Designing an antibody Fv against a KTSC domain-containing protein

The target is a KTSC domain-containing protein from Bacteroidota: MKNLLFILLFPLLSCQGQDCSKLPATFQSYDQAVELVRSSEFKIDETVNTSKSSWIRGAEYYSCDGITGFFILTTDKQDYIYRDMPVEIWDGFKNADSFGSYYNSHIKGKWLMEL

The starting Fv, with VH and VL each numbered sequentially: VH: QVQLQQSGAELVKPGASVKLSCKASGYTFTSYFMYWVKQRPGQGLEWIGEIIPAPGLTNFNEKFKSKATLTVDKSSSTAYMQLSSLTSEDSAVYYCTREGYVDYWGQGTLVTVSA VL: DIQMTQSPASLSVSVGETVTITCRASENLDGAVAWYQQKQGKSPQLLVYADKTLADGVPSRFSGSGSGTQYSLKINSLQSEDFGSYYCQHYDDEFPTFGGGTKLEIK

The predicted pose of the binder on its target:
């Protein structure tokens, strides 16, 4: 009788998120959109360290095609989700000296997700 | 051409409520934040709060959190601000604006609170 | 909350002079300062955003400058139509804040 060595797989932890091409064309709420986007697999899946910001607690970008994508901004109060945001705008955000200034100048109010 | 058309002047008694309107045209109403700003006679500008029209999410300057209520009617592209429990300190011109650095201002609504 | 301290509160100057209005932020800002002009009885109008970018149609005699906590609006060769009130504003935080204003009177 053997013992399989197994394995301990720590597997992965990984969830196998669903492919981003299977996301619905419309969402029922911002909470649903955030949950589905965060749990899906994307071609671009990036976050930045926002510890230098006084009010932005997280910033995430998810692109299925590498051209446009979802942007999620996390504050103490809530998440904000944007869609169809160009990857160039995300690249600018990642490299900005002030995340708050960049967001308010280039992102806020421009790709708001409609329900 | 973007326009923010505000409702007419109000003369009201202390303790009453008033509802101000701001009708937007020339842009996609649900794509931009709507802001409200207070200006007392001969004084500076105070930010009251904001509303994101698509989900109806609001944020307030803490000073105004119990004073103002922000709503929208997406079908008429109109934003509303209700001011409650009016006092003489609420006598001012109130502006609706689009964006955090303000590229468009309504013409302002004068509210006069008089016994 | 980031506070904006604007000075001076008022100025009386002659046409043709150069004027500088300053704002001090309580925290460092970057690219997040705007300036507005308000004529008596009118809505404020945007002059400058992103510290130094002139809004469309604003004459080149206006300029914004600054970094960190110190910001200025400069008006070269003042014209008679430049009288009114001027406000700085930051939008680096979740909630924008205005400076106290500067009333510019023509002598």
């Amino acid at each position: 009788m053997k013992n399989l060595l197994f394995i301990l797989l720590f597997p992965l932890l990984s969830c196998q998120g669903q492919d981003c091409s299977k996301l619905p064309a419309t969402f029922q709420s911002y909470d649903q959109a955030v949950e589905l986007v965060r749990s899906s697999e994307f071609k671009i899946d990036e976050t930045v360290n926002t510890s230098k910001s006084s009010w932005i607690r997280g910033a995430e970008y998810y692109s299925c095609d590498g051209i446009t994508g979802f942007f999620i901004l996390t504050t103490d109060k809530q998440d904000y989700i944007y869609r169809d945001m160009p990857v160039e705008i995300w690249d600018g955000f990642k490299n900005a000296d002030s995340f708050g200034s960049y967001y308010n100048s280039h992102i806020k109010g421009k790709w708001l997700m409609e329900l | 051409q973007v326009q923010l058309q505000q409702s007419g002047a109000e003369l009201v008694k202390p303790g009453a409520s008033v509802k101000l309107s701001c009708k937007a045209s020339g842009y996609t109403f649900t794509s931009y934040f709507m802001y409200w700003v207070k200006q007392r006679p001969g004084q500076g500008l105070e930010w009251i709060g904001e509303i994101i029209p698509a989900p109806g999410l609001t944020n307030f300057n803490e000073k105004f959190k119990s004073k103002a209520t922000l709503t929208v009617d997406k079908s008429s592209s109109t934003a509303y601000m209700q001011l409650s429990s009016l006092t003489s300190e609420d006598s001012a011109v109130y502006y609706c604006t689009r964006e955090g650095y303000v590229d468009y201002w309504g013409q302002g609504t004068l509210v006069t609170v008089s016994a | 909350d980031i506070q904006m301290t604007q000075s001076p509160a008022s100025l009386s100057v002659s046409v043709g002079e150069t004027v500088t209005i300053t704002c001090r932020a309580s925290e460092n800002l970057d690219g997040a300062v705007a300036w507005y002009q308000q004529k008596q009885g009118k809505s404020p109008q945007l002059l400058v955003y992103a510290d130094k970018t002139l809004a469309d149609g604003v004459p080149s005699r206006f300029s914004g400058s600054g970094s960190g906590t110190q910001y200025s609006l400069k008006i070269n060769s003042l014209q008679s139509e430049d009288f009114g009130s001027y406000y700085c504003q930051h939008y680096d935080d979740e909630f924008p804040t205005f400076g106290g204003g500067t009333k510019l009177e023509i002598k």

Every structure and every effect on binding described here comes from computation, not experiment.

Trial 1. VL Y91N changes a CDR-L3 tyrosine whose backbone hydrogen-bonds to Asn104, in a target helix. Does this tighten or loosen binding? Prediction: seemingly neither. VL Asn91 keeps the bond and rests against Asn104, while VL Asp30 loses its backbone bond to target Ser101. A main-chain bond needs no particular side chain, which may explain the tolerance. The starting design remains the parent sequence, the best so far and the basis for the next trial.

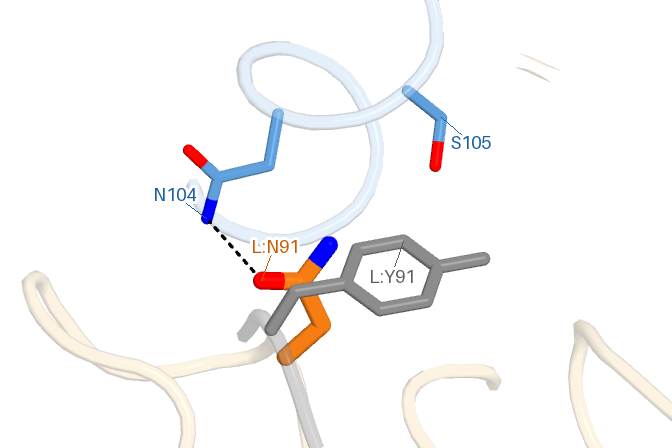
VL Y91N beside target Asn104 and Ser105, with the old side chain gray, the new one orange and target residues blue. Only one of the repeated predictions is pictured each time, with dashes for its possible hydrogen bonds; only those that persist from model to model count as bonds in the text.

Trial 2. VL E94G and F95S alter neighbors in CDR-L3. Glu94 lies against target Trp55, and Phe95 grazes target Lys77. Would the Fv bind better or worse? Prediction: worse, apparently. The variant has no reliable modelled placement, so its contacts are unknown. Both substitutions remove bulk and could loosen the loop, but their effects cannot be separated here. Neither is kept.

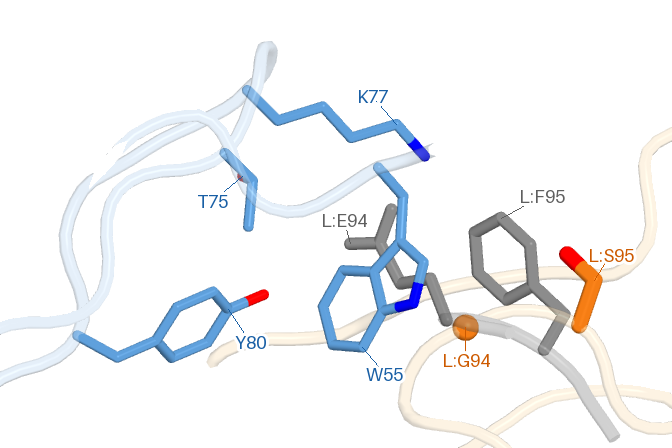
VL E94G and F95S, overlaid on the parent's pose, with target Trp55, Thr75, Lys77 and Tyr80.

Trial 3. VH S31Y replaces a CDR-H1 serine that brushes target Gly109, Lys110, Leu112 and Glu114. Does binding go down? Prediction: yes, it goes down. No convincing complex emerges. A large ring may not fit where serine already reaches the target surface, and the parent sequence stays.

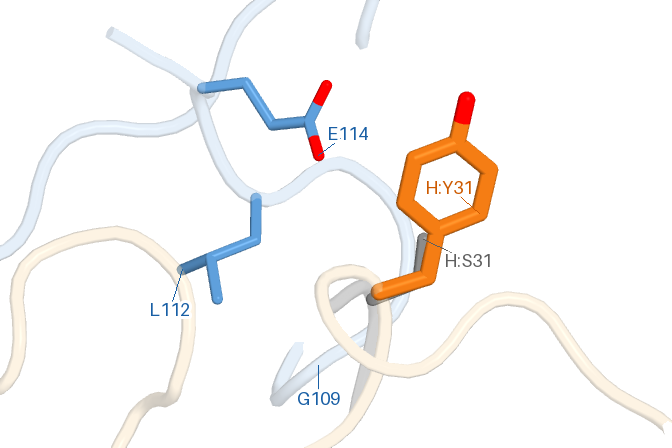
VH S31Y near target Gly109, Leu112 and Glu114.

Trial 4. Suppose VL E94G is made alone, removing the side chain that lies against target Trp55. Does the Fv become a poorer binder? Prediction: yes, a poorer one. The docking is again uncertain, so this substitution does harm even with VL Phe95 intact. Glutamate's methylene groups probably offer the tryptophan a surface that glycine lacks, and glycine may also make the loop too flexible. It is discarded.

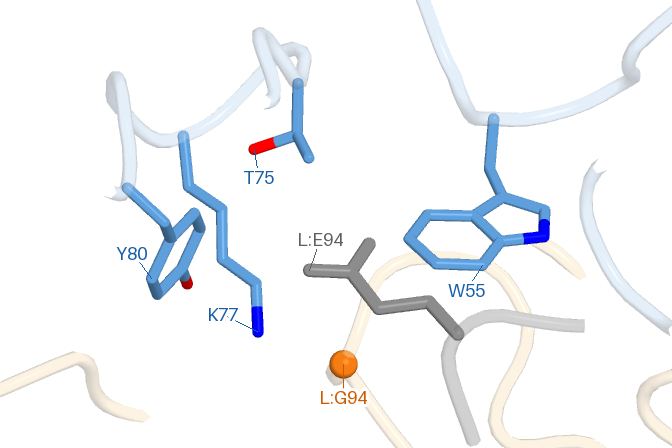
VL E94G with target Trp55, Thr75, Lys77 and Tyr80.

Trial 5. VH L57D changes a CDR-H2 leucine that just reaches target Gln78, and VL D93A changes a CDR-L3 aspartate whose backbone bonds to target Asn104. Is binding tightened or loosened? Prediction: loosened, by the look of it. The model finds no dependable binding arrangement. Either a new charge in place of leucine or the loss of an aspartate that may shape its loop could be responsible. Both are dropped.

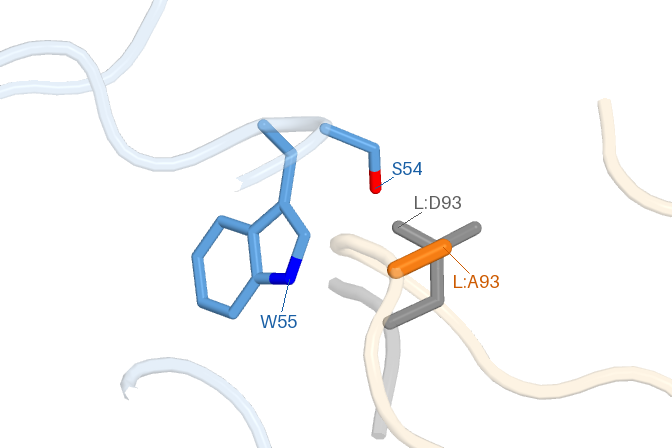
VL D93A near target Ser54 and Trp55.

Trial 6. VH F33W enlarges the CDR-H1 ring that sits against Lys108, Gly109 and Leu112 in a target loop. Would binding be better or worse afterward? Prediction: worse, it appears. The Fv is no longer placed with confidence. Phenylalanine likely matches this patch closely, leaving little room for an indole, so it is retained.

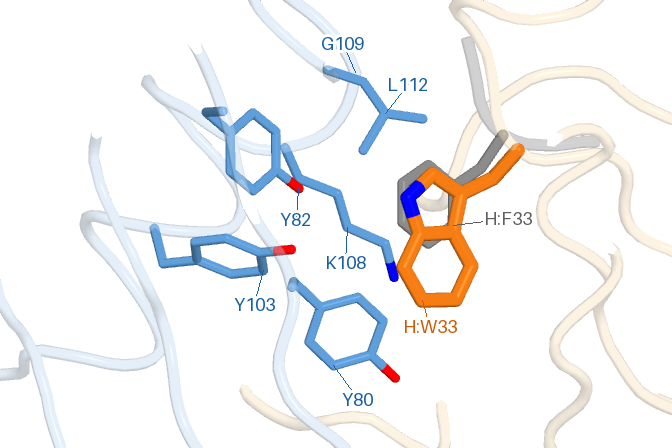
VH F33W among target Tyr80, Tyr82, Tyr103, Lys108, Gly109 and Leu112.

Trial 7. VH E99V replaces a CDR-H3 glutamate in slight contact with target Lys110, while VL D93P replaces the aspartate whose main chain bonds to target Asn104. Does binding fall? Prediction: yes, it falls. No trustworthy complex results. Proline restricts the backbone and has no amide hydrogen, and valine removes a negative charge near a lysine, so either might be the cause. The parent sequence is unchanged.

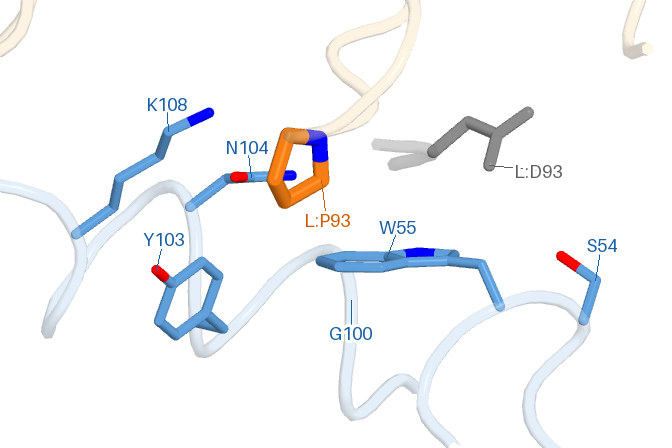
VL D93P, overlaid on the parent's pose, with target residues including Trp55, Asn104 and Lys108.

Trial 8. Suppose VH Y101T shrinks a CDR-H3 tyrosine that only skims target Asn104 and Ser105. Would this make a poorer binder? Prediction: no, a far better one. VH Thr101 has no consistent contact with the target, but in CDR-H2, Leu57 now rests on target Tyr80 and the Thr58 backbone bonds to target Gln78. Removing a bulky, little-used ring may let the Fv settle more closely elsewhere. This variant becomes the parent sequence.

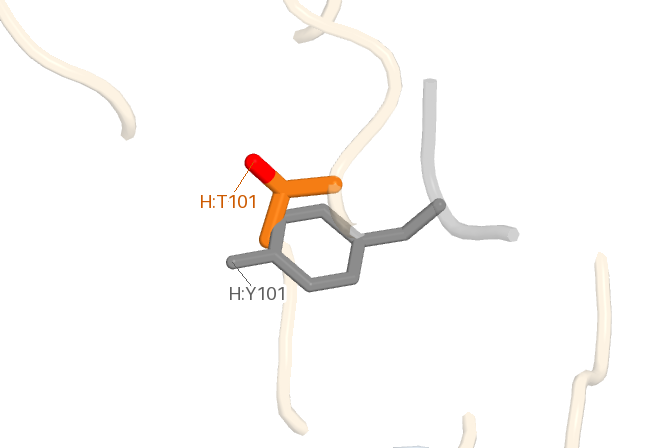
VH Y101T, with no target residue close enough to be drawn.

Trial 9. VH S31G removes the side chain of the serine that now lightly touches target Gly109, Leu112 and Glu114. Does binding tighten or loosen? Prediction: it tightens, by the look of it. VH Gly31 makes the same faint contacts, so these do not explain the gain. Given the result with tyrosine, the position may favor minimal bulk or glycine's backbone freedom. The substitution joins the parent sequence.

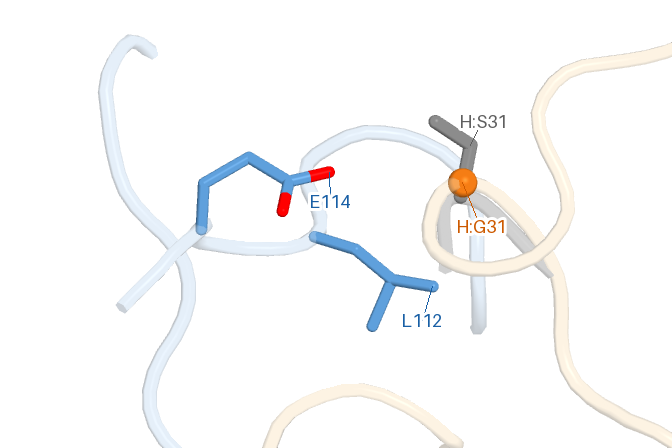
VH S31G near target Leu112 and Glu114.

Trial 10. VL D30S and D92S each remove a negative charge. Asp30, in CDR-L1, lies near target Asp97 and bonds through its backbone to target Ser101. Asp92, in CDR-L3, bonds through its backbone to target Trp55 and through its side chain to target Ser98 and the Ser101 backbone. Would the Fv bind better or worse? Prediction: better. Both serines keep the main-chain bonds, and VL Ser92 hydrogen-bonds to Ser101, though the Ser98 bond is gone. Relief of repulsion from Asp97 is a plausible reason, but neither substitution is tested alone. Both are carried forward.

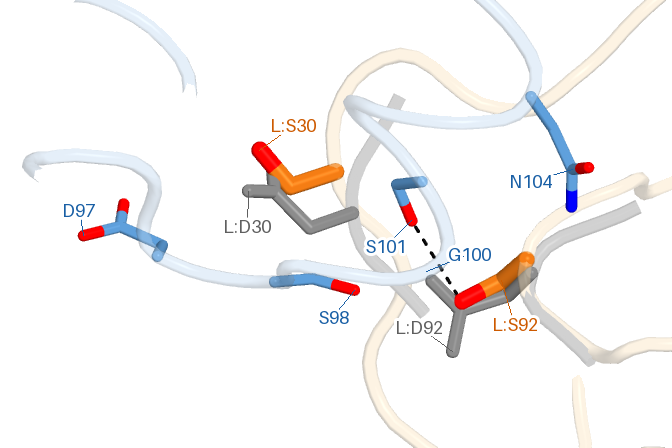
VL D30S and D92S with target Asp97, Ser98, Gly100, Ser101 and Asn104.

Trial 11. VH T58A trims a CDR-H2 threonine whose backbone now bonds to target Lys77 and Gln78. Does binding decline? Prediction: yes, it declines. VH Ala58 holds on to Gln78 but loses Lys77. Threonine's branched side chain may help keep the main chain in the extended shape these bonds need. Threonine stays.

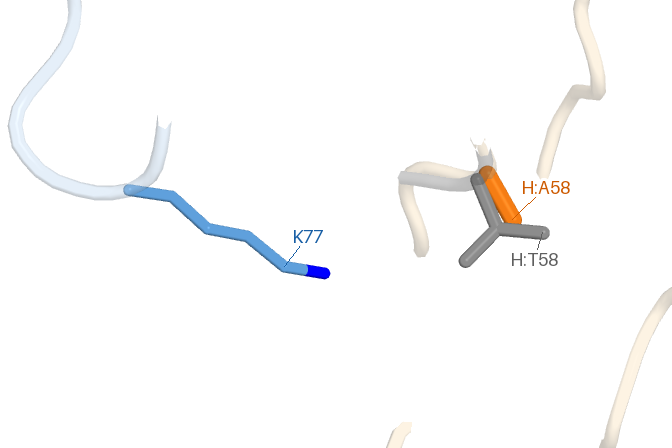
VH T58A beside target Lys77.

Trial 12. Suppose VH Y32L replaces a CDR-H1 tyrosine that has only glancing contact with target Leu112. Is the result a poorer binder? Prediction: yes, a poorer one. VH Leu32 grazes both Leu112 and target Gly109, so the contacts offer no clear explanation. The ring may support the shape of its own loop, and the substitution is set aside.

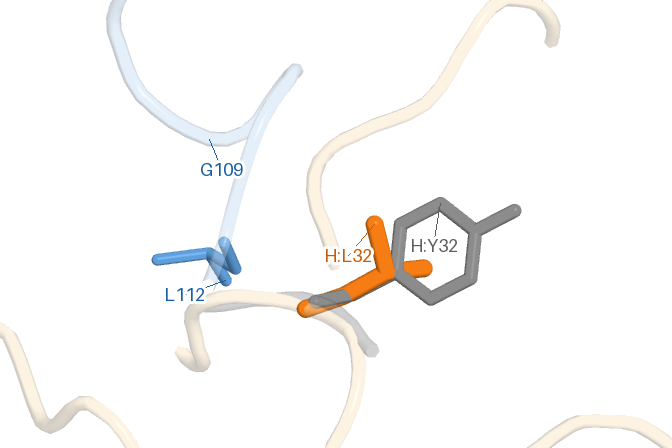
VH Y32L near target Gly109 and Leu112.

Trial 13. VH G31S restores serine where glycine brushes target Gly109, Leu112 and Glu114, and VH L57Q replaces the leucine now lying against target Gln78 and Tyr80. Is binding tightened or loosened? Prediction: greatly loosened, by the look of it. VH Gln57 keeps that packing and adds hydrogen bonds to Gln78 and the target Asp79 backbone, and VH Tyr35 gains a bond to target Lys108. However, VH Ser31 no longer reaches Glu114, VH Phe33 loses Leu112, and VL Tyr91 loses target Ser105. Undoing trial 9 probably contributes, and the new bonds may not repay the cost of shedding water. Neither substitution is kept.

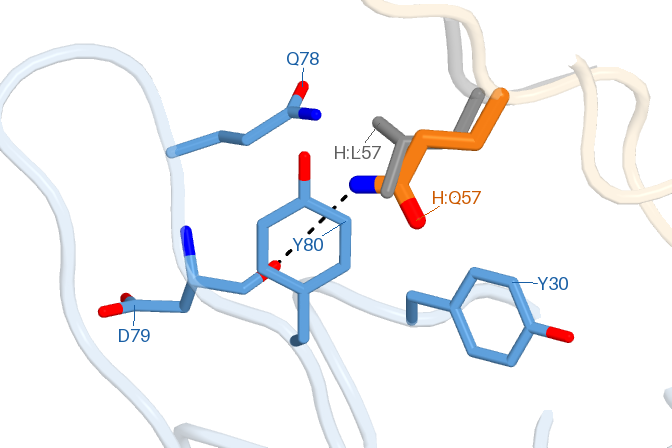
VH L57Q with target Tyr30, Gln78, Asp79 and Tyr80.

Trial 14. VH T30S takes a methyl group from the CDR-H1 threonine that hydrogen-bonds to target Glu114. Would binding be better or worse? Prediction: worse, apparently. VH Ser30 loses that bond and merely skims target Leu112. Farther away, VH Asn59 loses its bond to target Tyr80, and VL Gly31 and Tyr91 lose their contacts with target Ser105. The methyl likely helps aim the hydroxyl, so the parent sequence keeps threonine.

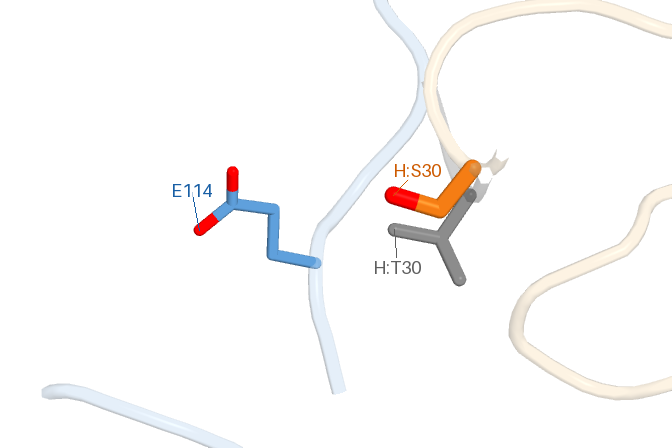
VH T30S beside target Glu114.

Trial 15. VH E50D shortens the CDR-H2 glutamate that forms a salt bridge with target Lys108. Does binding go down? Prediction: yes, it drops sharply. The model cannot settle on a credible complex. Aspartate has the same charge but one methylene less, and probably cannot reach the lysine well. Glutamate is retained.

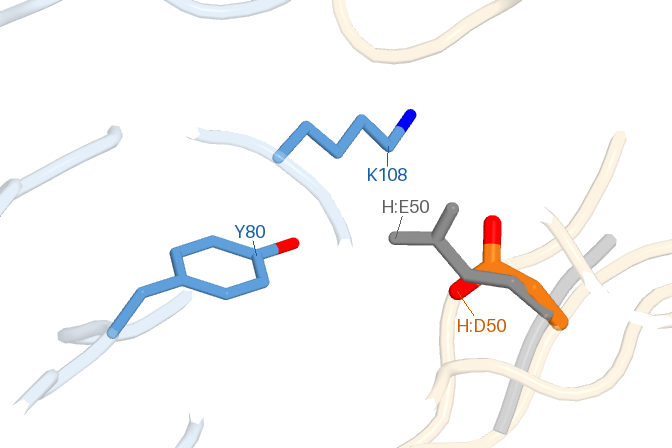
VH E50D with target Tyr80 and Lys108.

Trial 16. Suppose VH T30I and VL Y91F each remove a hydroxyl. Thr30 bonds to target Glu114, while Tyr91 rests on target Asn104 and Ser105 and bonds to Asn104 through its backbone. Would the Fv become a poorer binder? Prediction: yes, a much poorer one. VH Ile30 touches Glu114 without a hydrogen bond, and VL Phe91 keeps its Asn104 contacts but loses Ser105. A nonpolar group against a carboxylate is a likely cost, consistent with trial 14, although the blame cannot be divided. Both are rejected.

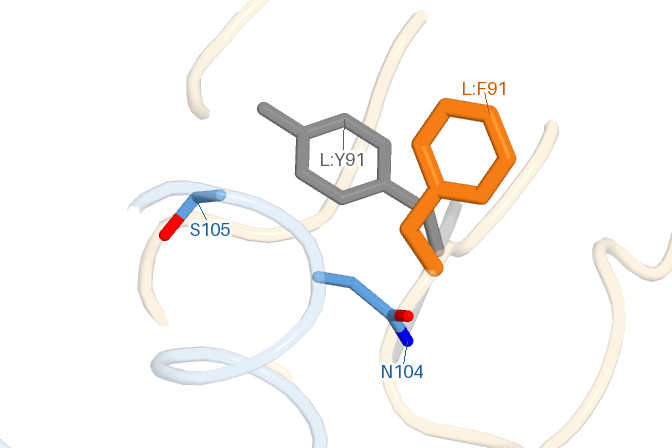
VL Y91F beside target Asn104 and Ser105.

Trial 17. VH F33L replaces the ring against target Lys108, Gly109 and Leu112, and VL E94S shortens the side chain against target Trp55. Does this tighten or loosen binding? Prediction: it seems to loosen it greatly. No reliable placement is found. Both substitutions reduce packing surface at positions already sensitive to change, so either or both may be responsible. The parent sequence stands.

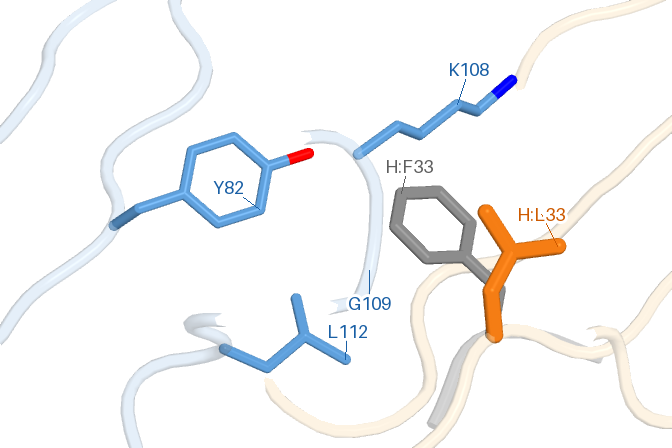
VH F33L, overlaid on the parent's pose, with target Tyr82, Lys108, Gly109 and Leu112.

The best design overall comes from trial 10 and carries VH S31G, VH Y101T, VL D30S and VL D92S. It has a confidently modelled interface and is predicted to bind far better than the start.

Its sequence is: VH: QVQLQQSGAELVKPGASVKLSCKASGYTFTGYFMYWVKQRPGQGLEWIGEIIPAPGLTNFNEKFKSKATLTVDKSSSTAYMQLSSLTSEDSAVYYCTREGTVDYWGQGTLVTVSA VL: DIQMTQSPASLSVSVGETVTITCRASENLSGAVAWYQQKQGKSPQLLVYADKTLADGVPSRFSGSGSGTQYSLKINSLQSEDFGSYYCQHYSDEFPTFGGGTKLEIK

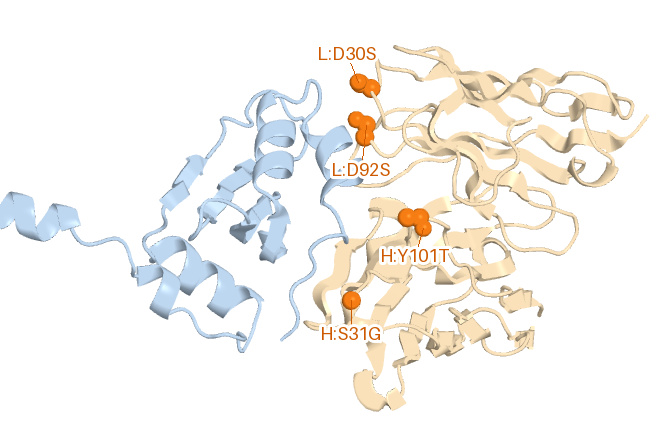
The final complex, with the target pale blue, the binder pale orange and side chains that differ from the start as orange spheres.

What does this target want from a binder? Around target Lys108, Gly109 and Leu112, the predictions favor a full-length glutamate at VH 50 for the salt bridge and a phenylalanine at VH 33 for packing. Target Glu114 is best met by threonine at VH 30, followed by glycine at VH 31 and tyrosine at VH 32. Along target Lys77, Gln78 and Tyr80, the favored model uses nonpolar VH Ile52 and Leu57, the backbone of VH Thr58 and a hydrogen bond from VH Asn59.

On the light-chain side, target Trp55, Ser101, Asn104 and Ser105 are held largely by main-chain bonds from CDR-L1 and CDR-L3. The predictions favor small, neutral serines at VL 30 and 92, taken as a pair, and keeping VL Asp93 and the long side chain of VL Glu94.

They argue against bulky rings at VH 31 and 101, resizing VH Phe33, shortening VH Glu50 or VL Glu94, and probably placing negative charge near target Asp97. The largest predicted gain comes from trimming a side chain that hardly meets the target, while added hydrogen bonds do not guarantee an improvement.